Designing an antibody against a cohesin domain-containing protein

A lone methionine, its side chain long and oily, lies on a strand at a site made mostly of small or polar residues. The site belongs to our target, a cohesin domain-containing protein from Acidobacteriota, and the binder is an antibody Fv.

Target sequence: MTQPAGSTFAVNVLLTGAQNVYSVPLQVSYDPKVLQVVNVSNGGLLSQDGQAVALVHRDDEQSGALQITATRPPGSAGISGQGAVVTLTFMAKASGQSTLTISKGGAKDPSMQSLPVSGAVATVTVQ

Starting design: VH: DVQLQESGPGLVKPSQSLSLTCSVTGYSITSGGFWNWIRQFPGNKLEWMGYIRDDGSTRYNPSLKNRVSITRDTSKNQFFLKLNSVTAEDTARYYCTRIYPAFDYWGQGTLVTVSA VL: DIVMTQSQKFMSTSVGDRVSITCKASQNIDTQLAWYQQKPGQSPKLLIYSASNRYTGVPDRFTGSGSGTDFTLTINNMKSEDLADYFCQQSNQYPFTFGAGTKLELK

Structure prediction before any mutation:
Amino acid sequence: MTQPAGSTFAVNVLLTGAQNVYSVPLQVSYDPKVLQVVNVSNGGLLSQDGQAVALVHRDDEQSGALQITATRPPGSAGISGQGAVVTLTFMAKASGQSTLTISKGGAKDPSMQSLPVSGAVATVTVQ
Amino acid sequence: DVQLQESGPGLVKPSQSLSLTCSVTGYSITSGGFWNWIRQFPGNKLEWMGYIRDDGSTRYNPSLKNRVSITRDTSKNQFFLKLNSVTAEDTARYYCTRIYPAFDYWGQGTLVTVSA
Amino acid sequence: DIVMTQSQKFMSTSVGDRVSITCKASQNIDTQLAWYQQKPGQSPKLLIYSASNRYTGVPDRFTGSGSGTDFTLTINNMKSEDLADYFCQQSNQYPFTFGAGTKLELK
């Protein structure tokens, strides 16, 4: 995708084929010379039954590593389906190209057992 | 906290150049951001004119590219608009603004009238 | 250039109403849309960025929605201080462009 420098844009982190998902801890890698994280918001998948989602995130701007954990309420069942787990809002700060990768993806069921998750990669070009 | 203030002549004759200064306080123009000029015509139409980045690089609205230049003086924390060969159609209120995450800080604007 | 159309130049409303202001882009801009409020004699103020994100200090009665070409700014529980001009603006492509504005008036 191509973005003007000075623009702000959104990227969804998708999870497909989710079964019994309770918590999604993940890391998003980006080039901090090209992009800046502006916001991390609920994507809707984990709240599709109306339950709130606890969304904790920390951005290391020096390394371009954004740590995220999205978790359903304590004691709730897992969610099955497909959709956005989180929405990432970036600002395009400099001309160049940045890859967005899930460098440590995962999902947990309500018993905190690991579930298989495919990583995702996107490329953003800033003019 | 961050404040932008436009200054410059309010009256310019046709075919001359319009020159405006934006003075920035509370934030360094080299510490980040996109430093823009936007004008508002009679009738409220807004037009983005261009920006100078924190690194000094510039981008201009193509409709103005041969007439507009944006420069800065980092020691005074100021950036400037120059618009050449003005006509009555350039009469507008000129704002300086910053982007992060959109146009979040605006000066109060300065009216520039182009009249013979 | 991407043309931003606000088809309602004027809207009459009453305090307490729910008001929806629309903006249409001439091509897909994903969610790269901002909304601004401008009161008479004042500079524009940022309300919403990235279609739906409220800027800091903006009351939660202002909500933005939409993607692609059709966007809406909604004011729930309209207050007299919300009487202003409202502009949409896209940042999907250079040059950045604005809608012509919608003036919200008390009926």

Every structure and outcome here comes from computation, with nothing measured by experiment. Each candidate is compared with the parent, the best design so far. Binder residues are called heavy or light and numbered sequentially along each chain.

1. Light Q32 hydrogen-bonds to target Q3 and rests on F9, while light S50 grazes target T8, A10 and T89. What happens to complex formation with light Q to N at position 32 and S to T at position 50? It is predicted to be favoured, and this candidate becomes the parent. Light N32 keeps the old contacts, light T50 settles against target F9, A10 and T89, and light Y49 gains target T8 and T89. Threonine's extra methyl may fill a gap, though neither substitution is tested alone.

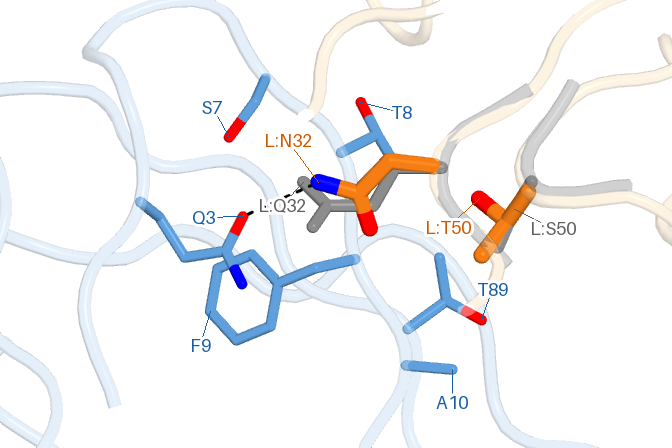
Light Q to N at position 32 and S to T at position 50 near target Q3, F9 and T89, with old side chains gray, new ones orange and target residues blue. These views use one predicted model apiece and draw its polar contacts as dashes; some don't hold up in repeat predictions, and the text doesn't count them.

2. Heavy Y51 brushes target A5, and light Y94 lies against target P4 and hydrogen-bonds to the A5 backbone. Should we prioritize heavy Y to L at position 51 with light Y to F at position 94? No, predicted binding falls steeply. No reliable bound arrangement emerges, so contacts cannot explain why.

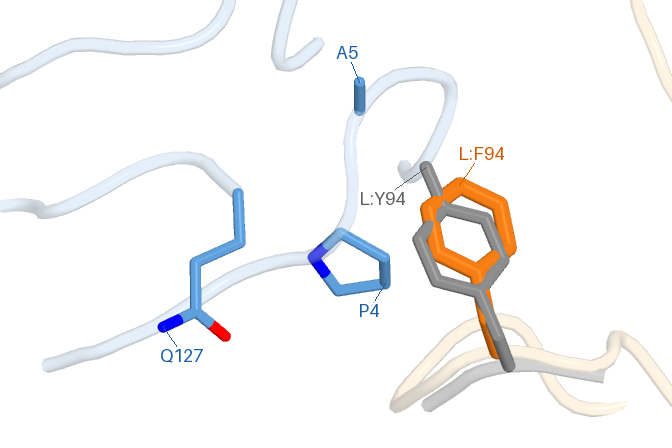
Light Y to F at position 94, near target P4, A5 and Q127.

3. Heavy I99 meets target G6 and M91, and light T50 meets target F9, A10 and T89. Does heavy I to F at position 99 with light T to D at position 50 compromise recognition? Yes, severely, by prediction. The binder cannot be placed with confidence, so crowding by the ring or burial of a charge are only guesses.

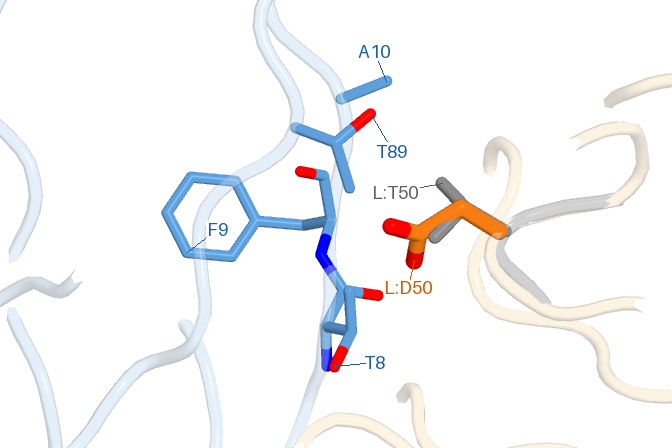
Light T to D at position 50, laid onto the parent's pose, near target F9, A10 and T89.

4. Heavy P101 touches target V38 and hydrogen-bonds through its backbone to T8, while light N32 engages target Q3 and F9. Is heavy P to I at position 101 with light N to D at position 32 a gain or a loss? A predicted loss. Both new residues keep those contacts, but heavy I99 and Y100 lose target M91, and heavy Y100 also loses target V38. The third heavy loop may be seated less well.

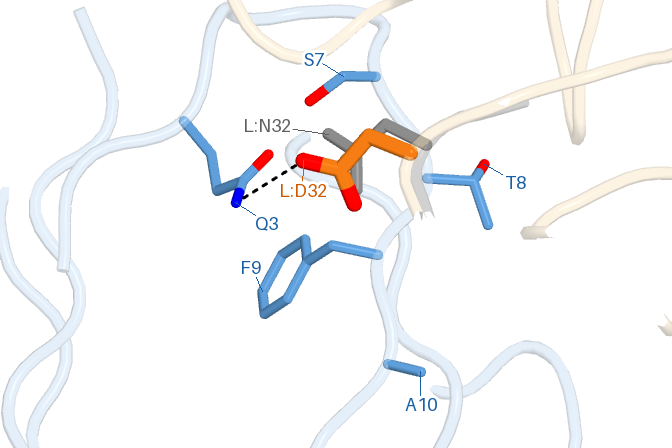
Light N to D at position 32, near target Q3 and F9.

5. Heavy R59 hydrogen-bonds to the backbone of target Q127, and light T50 sits against target F9, A10 and T89. With heavy R to Y at position 59 and light T to Q at position 50, does the binder become less sticky? Yes, it is expected to be far less sticky. Without a trustworthy model of the complex, the cause stays open.

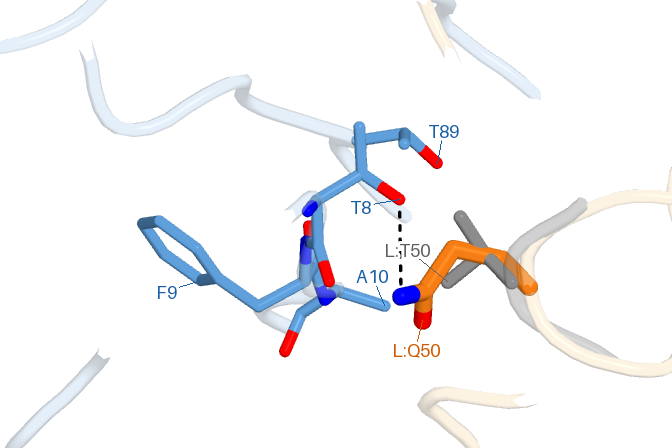
Light T to Q at position 50, near target F9, A10 and T89.

6. Light Y49, a framework residue, covers target T8, V38 and T89, and light S91 touches target S7. Do light Y to R at position 49 and S to G at position 91 give the target a stronger partner? No, a much weaker one is predicted, and its placement is uncertain. Arginine may be a poor replacement for a flat ring over these methyl-bearing residues, but the glycine could also be responsible.

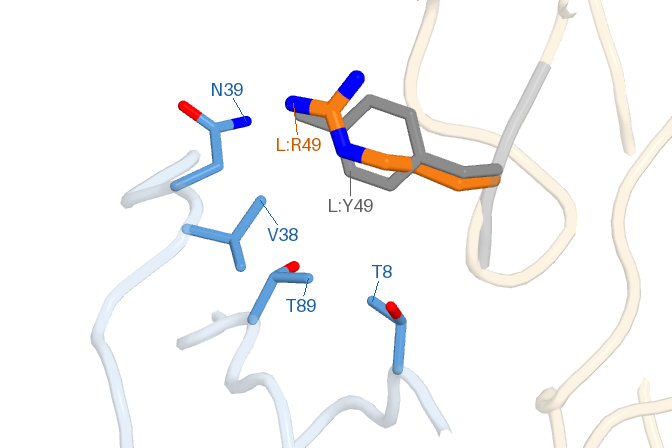
Light Y to R at position 49, near target T8, V38 and T89.

7. Heavy G32 has no lasting contact, while heavy R53 hydrogen-bonds to the target K93 backbone and touches A94. How does complex formation respond to heavy G to V at position 32 and R to W at position 53? It is predicted to be favoured, and both substitutions carry forward. Heavy V32 skims target Q36 and M91, heavy W53 lies on target A5, and heavy Y51 now presses on that alanine and hydrogen-bonds to its backbone. Aromatic rings may suit a loop whose small side chains let them approach closely.

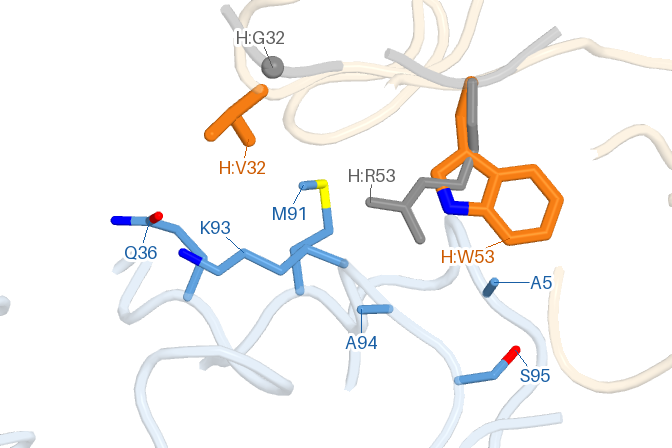
Heavy R to W at position 53 and G to V at position 32, near target A5, M91 and K93.

8. Heavy V32 only just reaches target Q36 and M91, as light T31 does target A10. Should heavy V to S at position 32 with light T to V at position 31 be a priority? No, computed binding falls. Heavy S32 makes no stable contact, yet light V31 rests on target A10 and heavy Y100 gains a hydrogen bond to target Q36. The contacts offer no clear explanation.

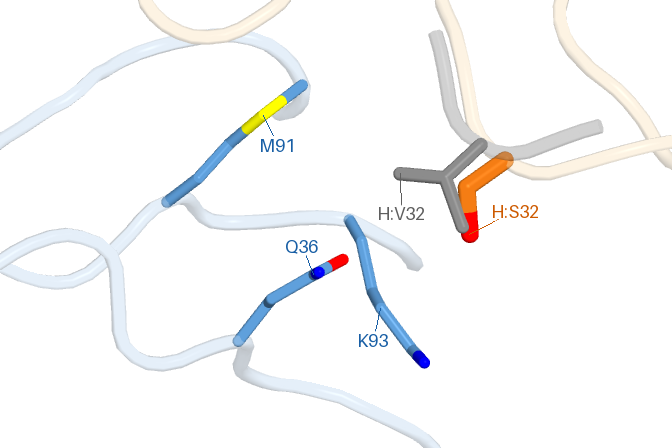
Heavy V to S at position 32, near target Q36, M91 and K93.

9. Heavy I99 leans on target G6, and light A51 has no consistent target contact. Does heavy I to T at position 99 with light A to I at position 51 compromise recognition? No, predicted recognition improves, giving a new parent. Heavy T99 merely grazes target G6 and M91, and light I51 remains unengaged. However, light T31 and Y94 gain hydrogen bonds to the backbones of target A10 and Q127 respectively, suggesting an indirect benefit from how the Fv sits.

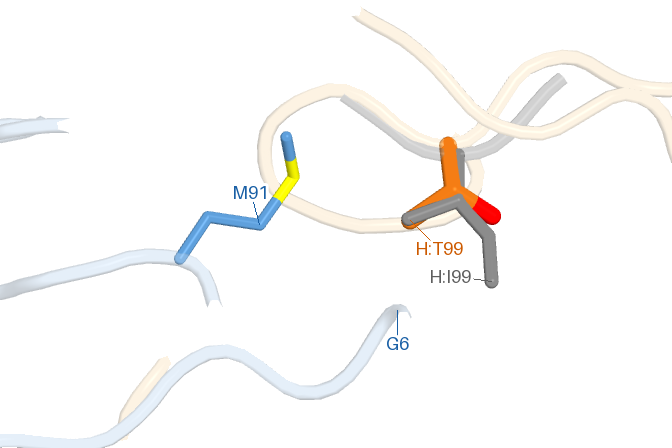
Heavy I to T at position 99, near target G6 and M91.

10. Heavy A102 lacks a regular contact, and light N92 brushes target P4. Would you call heavy A to T at position 102 with light N to G at position 92 a gain or a loss? The prediction is a wash, so the parent stays. Heavy T102 grazes target T8 and light G92 grazes target P4, probably too faintly to matter.

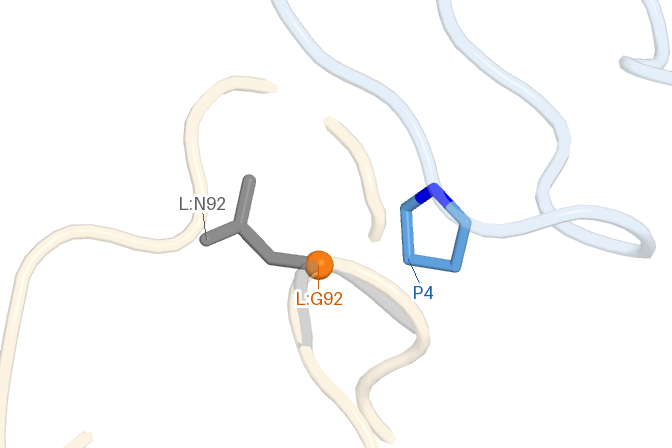
Light N to G at position 92, near target P4.

11. Heavy F34 nestles among target A5, G6, M91 and K93, and heavy R59 bonds to the target Q127 backbone. Do heavy F to Y at position 34 and R to Y at position 59 reduce stickiness? Yes, modelled stickiness drops sharply, with no dependable structure. An added hydroxyl may fit badly in that niche, but heavy Y59, shared with candidate 5, is also suspect.

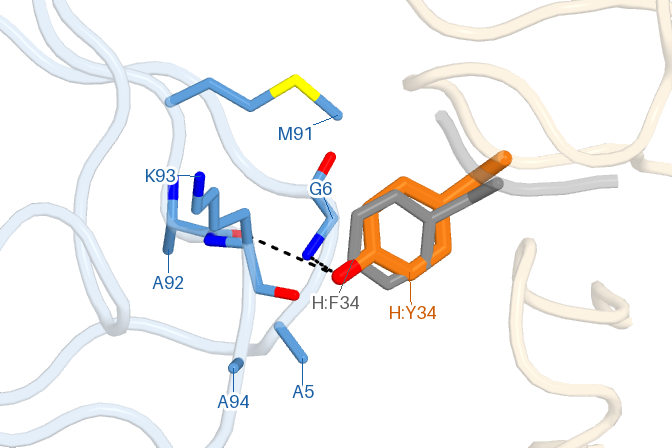
Heavy F to Y at position 34, near target A5, G6, M91 and K93.

12. Light N32 hydrogen-bonds to target Q3, and light T50 now contacts target T8, F9 and T89. Do light N to Q at position 32 and T to V at position 50 make a stronger partner than the parent? No, a weaker one is predicted. Light Q32 keeps the bond and regains target F9, but light V50 and Y49 lose target T89, and light N53 loses its hydrogen bond there. Since valine resembles threonine in shape, the missing hydroxyl may matter.

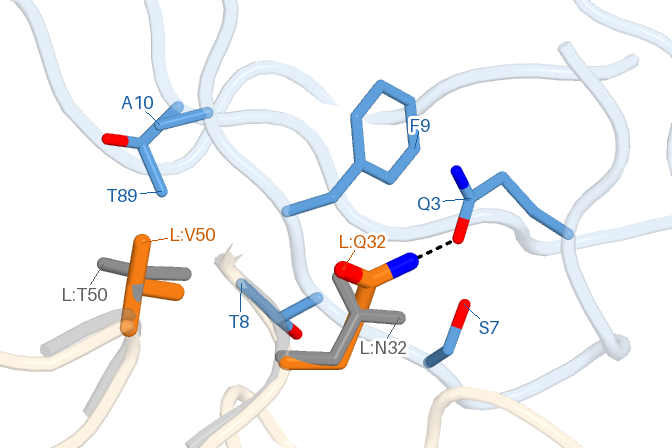
Light T to V at position 50 and N to Q at position 32, near target Q3, F9 and T89.

13. Light N32 bonds to target Q3, and light S91 abuts target S7. What would you predict for light N to S at position 32 with S to P at position 91? Complex formation is computed to be disfavoured. Light S32 bonds to the target T8 backbone instead, light P91 keeps target S7, and light Y94 loses its bond to target Q127. Serine is perhaps too short to reach target Q3.

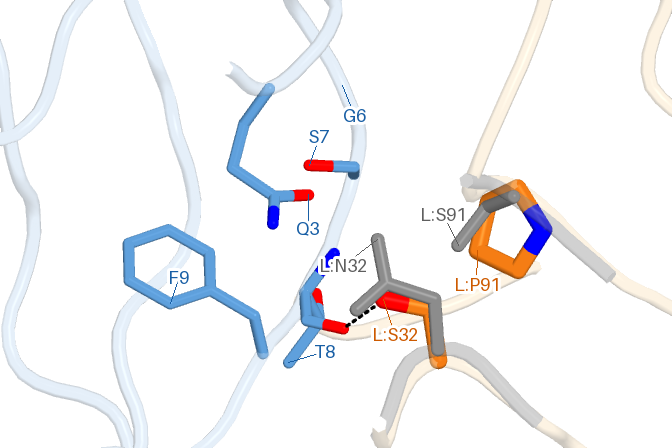
Light N to S at position 32 and S to P at position 91, near target Q3, S7 and T8.

14. Heavy F34 contacts target A5, G6, M91 and K93, while heavy Y100 spans target Q36 and M91. Should we prioritize heavy F to L at position 34 with Y to L at position 100? No, expected binding falls a long way. Heavy L34 retains only target A5 and G6, and heavy L100 only target M91. Leucines seem too small to bridge what the rings cover.

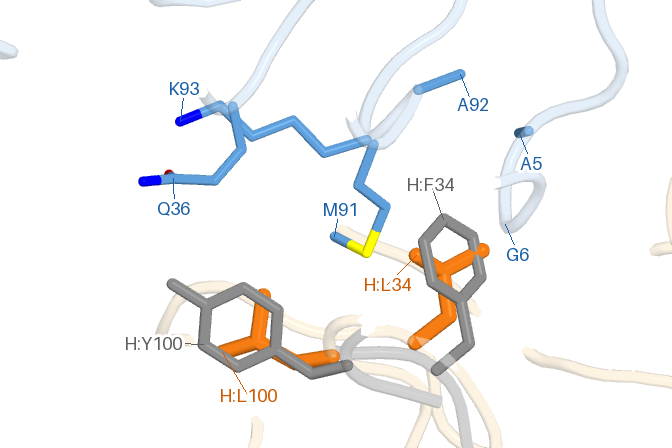
Heavy F to L at position 34 and Y to L at position 100, near target A5, Q36 and M91.

15. Heavy Y100 lies across target Q36 and M91, while light Y94 touches target P4 and bonds to the A5 and Q127 backbones. Is recognition compromised by heavy Y to I at position 100 with light Y to G at position 94? Yes, it is predicted to suffer. Heavy I100 keeps only target M91, and light G94 disengages. As with leucine, losing target Q36 may contribute.

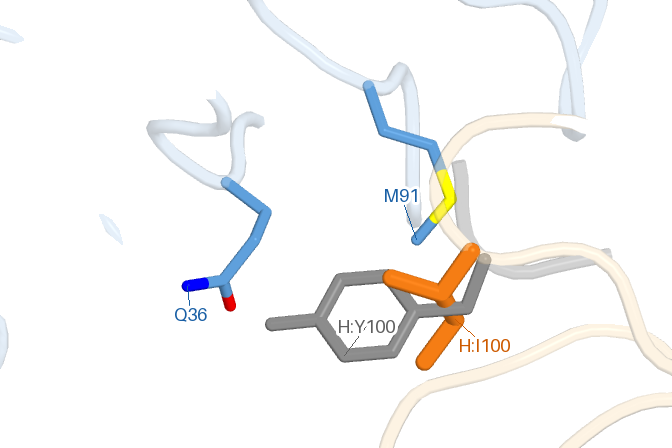
Heavy Y to I at position 100, near target Q36 and M91.

16. Light N92 skims target P4, and light Y94 engages target P4, A5 and Q127. Is light N to I at position 92 with Y to S at position 94 a gain or a loss? Seemingly neither, by prediction, and the parent stays. Light I92 grazes target T2, Q3 and P4, light S94 has no lasting contact, and light F96 loses target P4. The tyrosine may be dispensable, or the isoleucine may compensate.

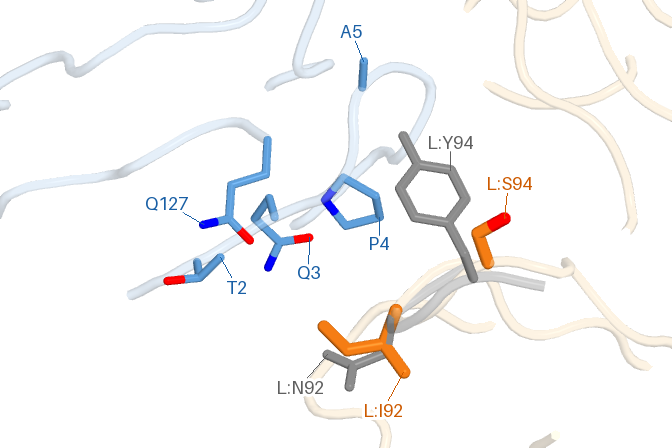
Light Y to S at position 94 and N to I at position 92, near target P4, A5 and Q127.

17. Heavy F34 joins target A5 and G6 to M91 and K93, and light F96 rests on target P4. Is the binder less sticky with heavy F to L at position 34 and light F to W at position 96? Yes, far less in the prediction. Heavy L34 keeps only target G6 and M91, light W96 shifts to target G6, heavy Y51 loses target A5, and light S91 loses target S7. The fit around that stretch appears disturbed.

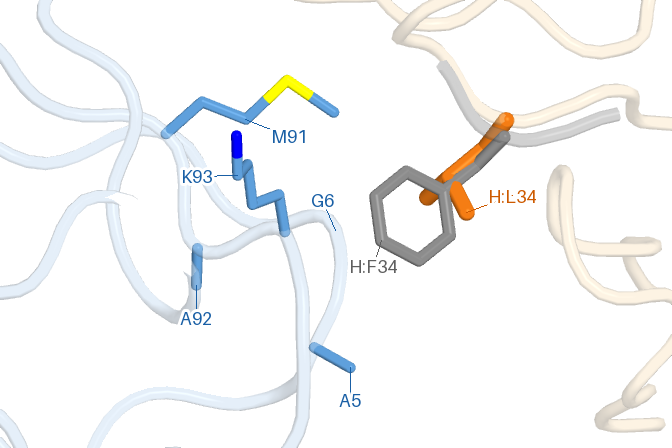
Heavy F to L at position 34, near target A5, G6, M91 and K93.

Candidate 9 is the best design overall, predicted to be far better than the start, with a confidently modelled interface. It carries heavy V32, W53 and T99 with light N32, T50 and I51.

Final design: VH: DVQLQESGPGLVKPSQSLSLTCSVTGYSITSVGFWNWIRQFPGNKLEWMGYIWDDGSTRYNPSLKNRVSITRDTSKNQFFLKLNSVTAEDTARYYCTRTYPAFDYWGQGTLVTVSA VL: DIVMTQSQKFMSTSVGDRVSITCKASQNIDTNLAWYQQKPGQSPKLLIYTISNRYTGVPDRFTGSGSGTDFTLTINNMKSEDLADYFCQQSNQYPFTFGAGTKLELK

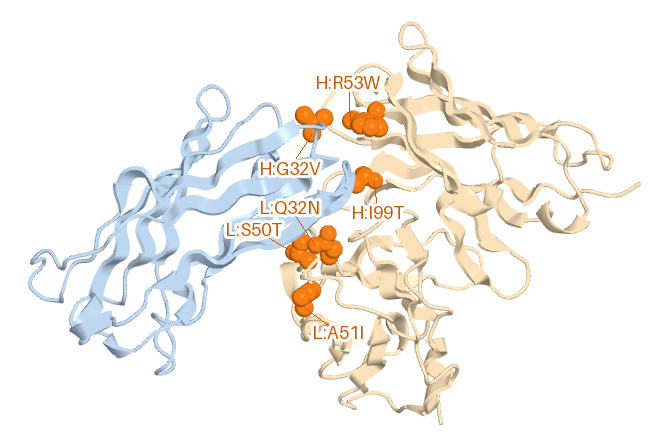
The whole final complex, target pale blue and binder pale orange, with side chains that differ from the start as orange spheres.

What, then, does this target want? Substitutions come in pairs here, so preferences at single positions are inferences. On the heavy chain, the predictions favour aromatic rings: heavy F34 and Y100 around target M91, and heavy Y51 and W53 against target A5. They also favour keeping heavy R59, bonded to the target Q127 backbone, and heavy P101, on target T8 and V38. On the light chain, they favour the ring of light Y49 over target T8, V38 and T89, alongside compact polar residues: light T31 at target A10, light N32 at target Q3, and light T50 and N53 at target T89.

Heavy position 102 and light positions 92 and 94 appear to tolerate some change. The predictions argue against aliphatic replacements for the heavy rings at positions 34, 51 and 100, tyrosine at heavy position 59, and glycine or proline for light S91. They likewise favour avoiding arginine at light position 49 and a charged, longer or purely nonpolar side chain in place of light T50.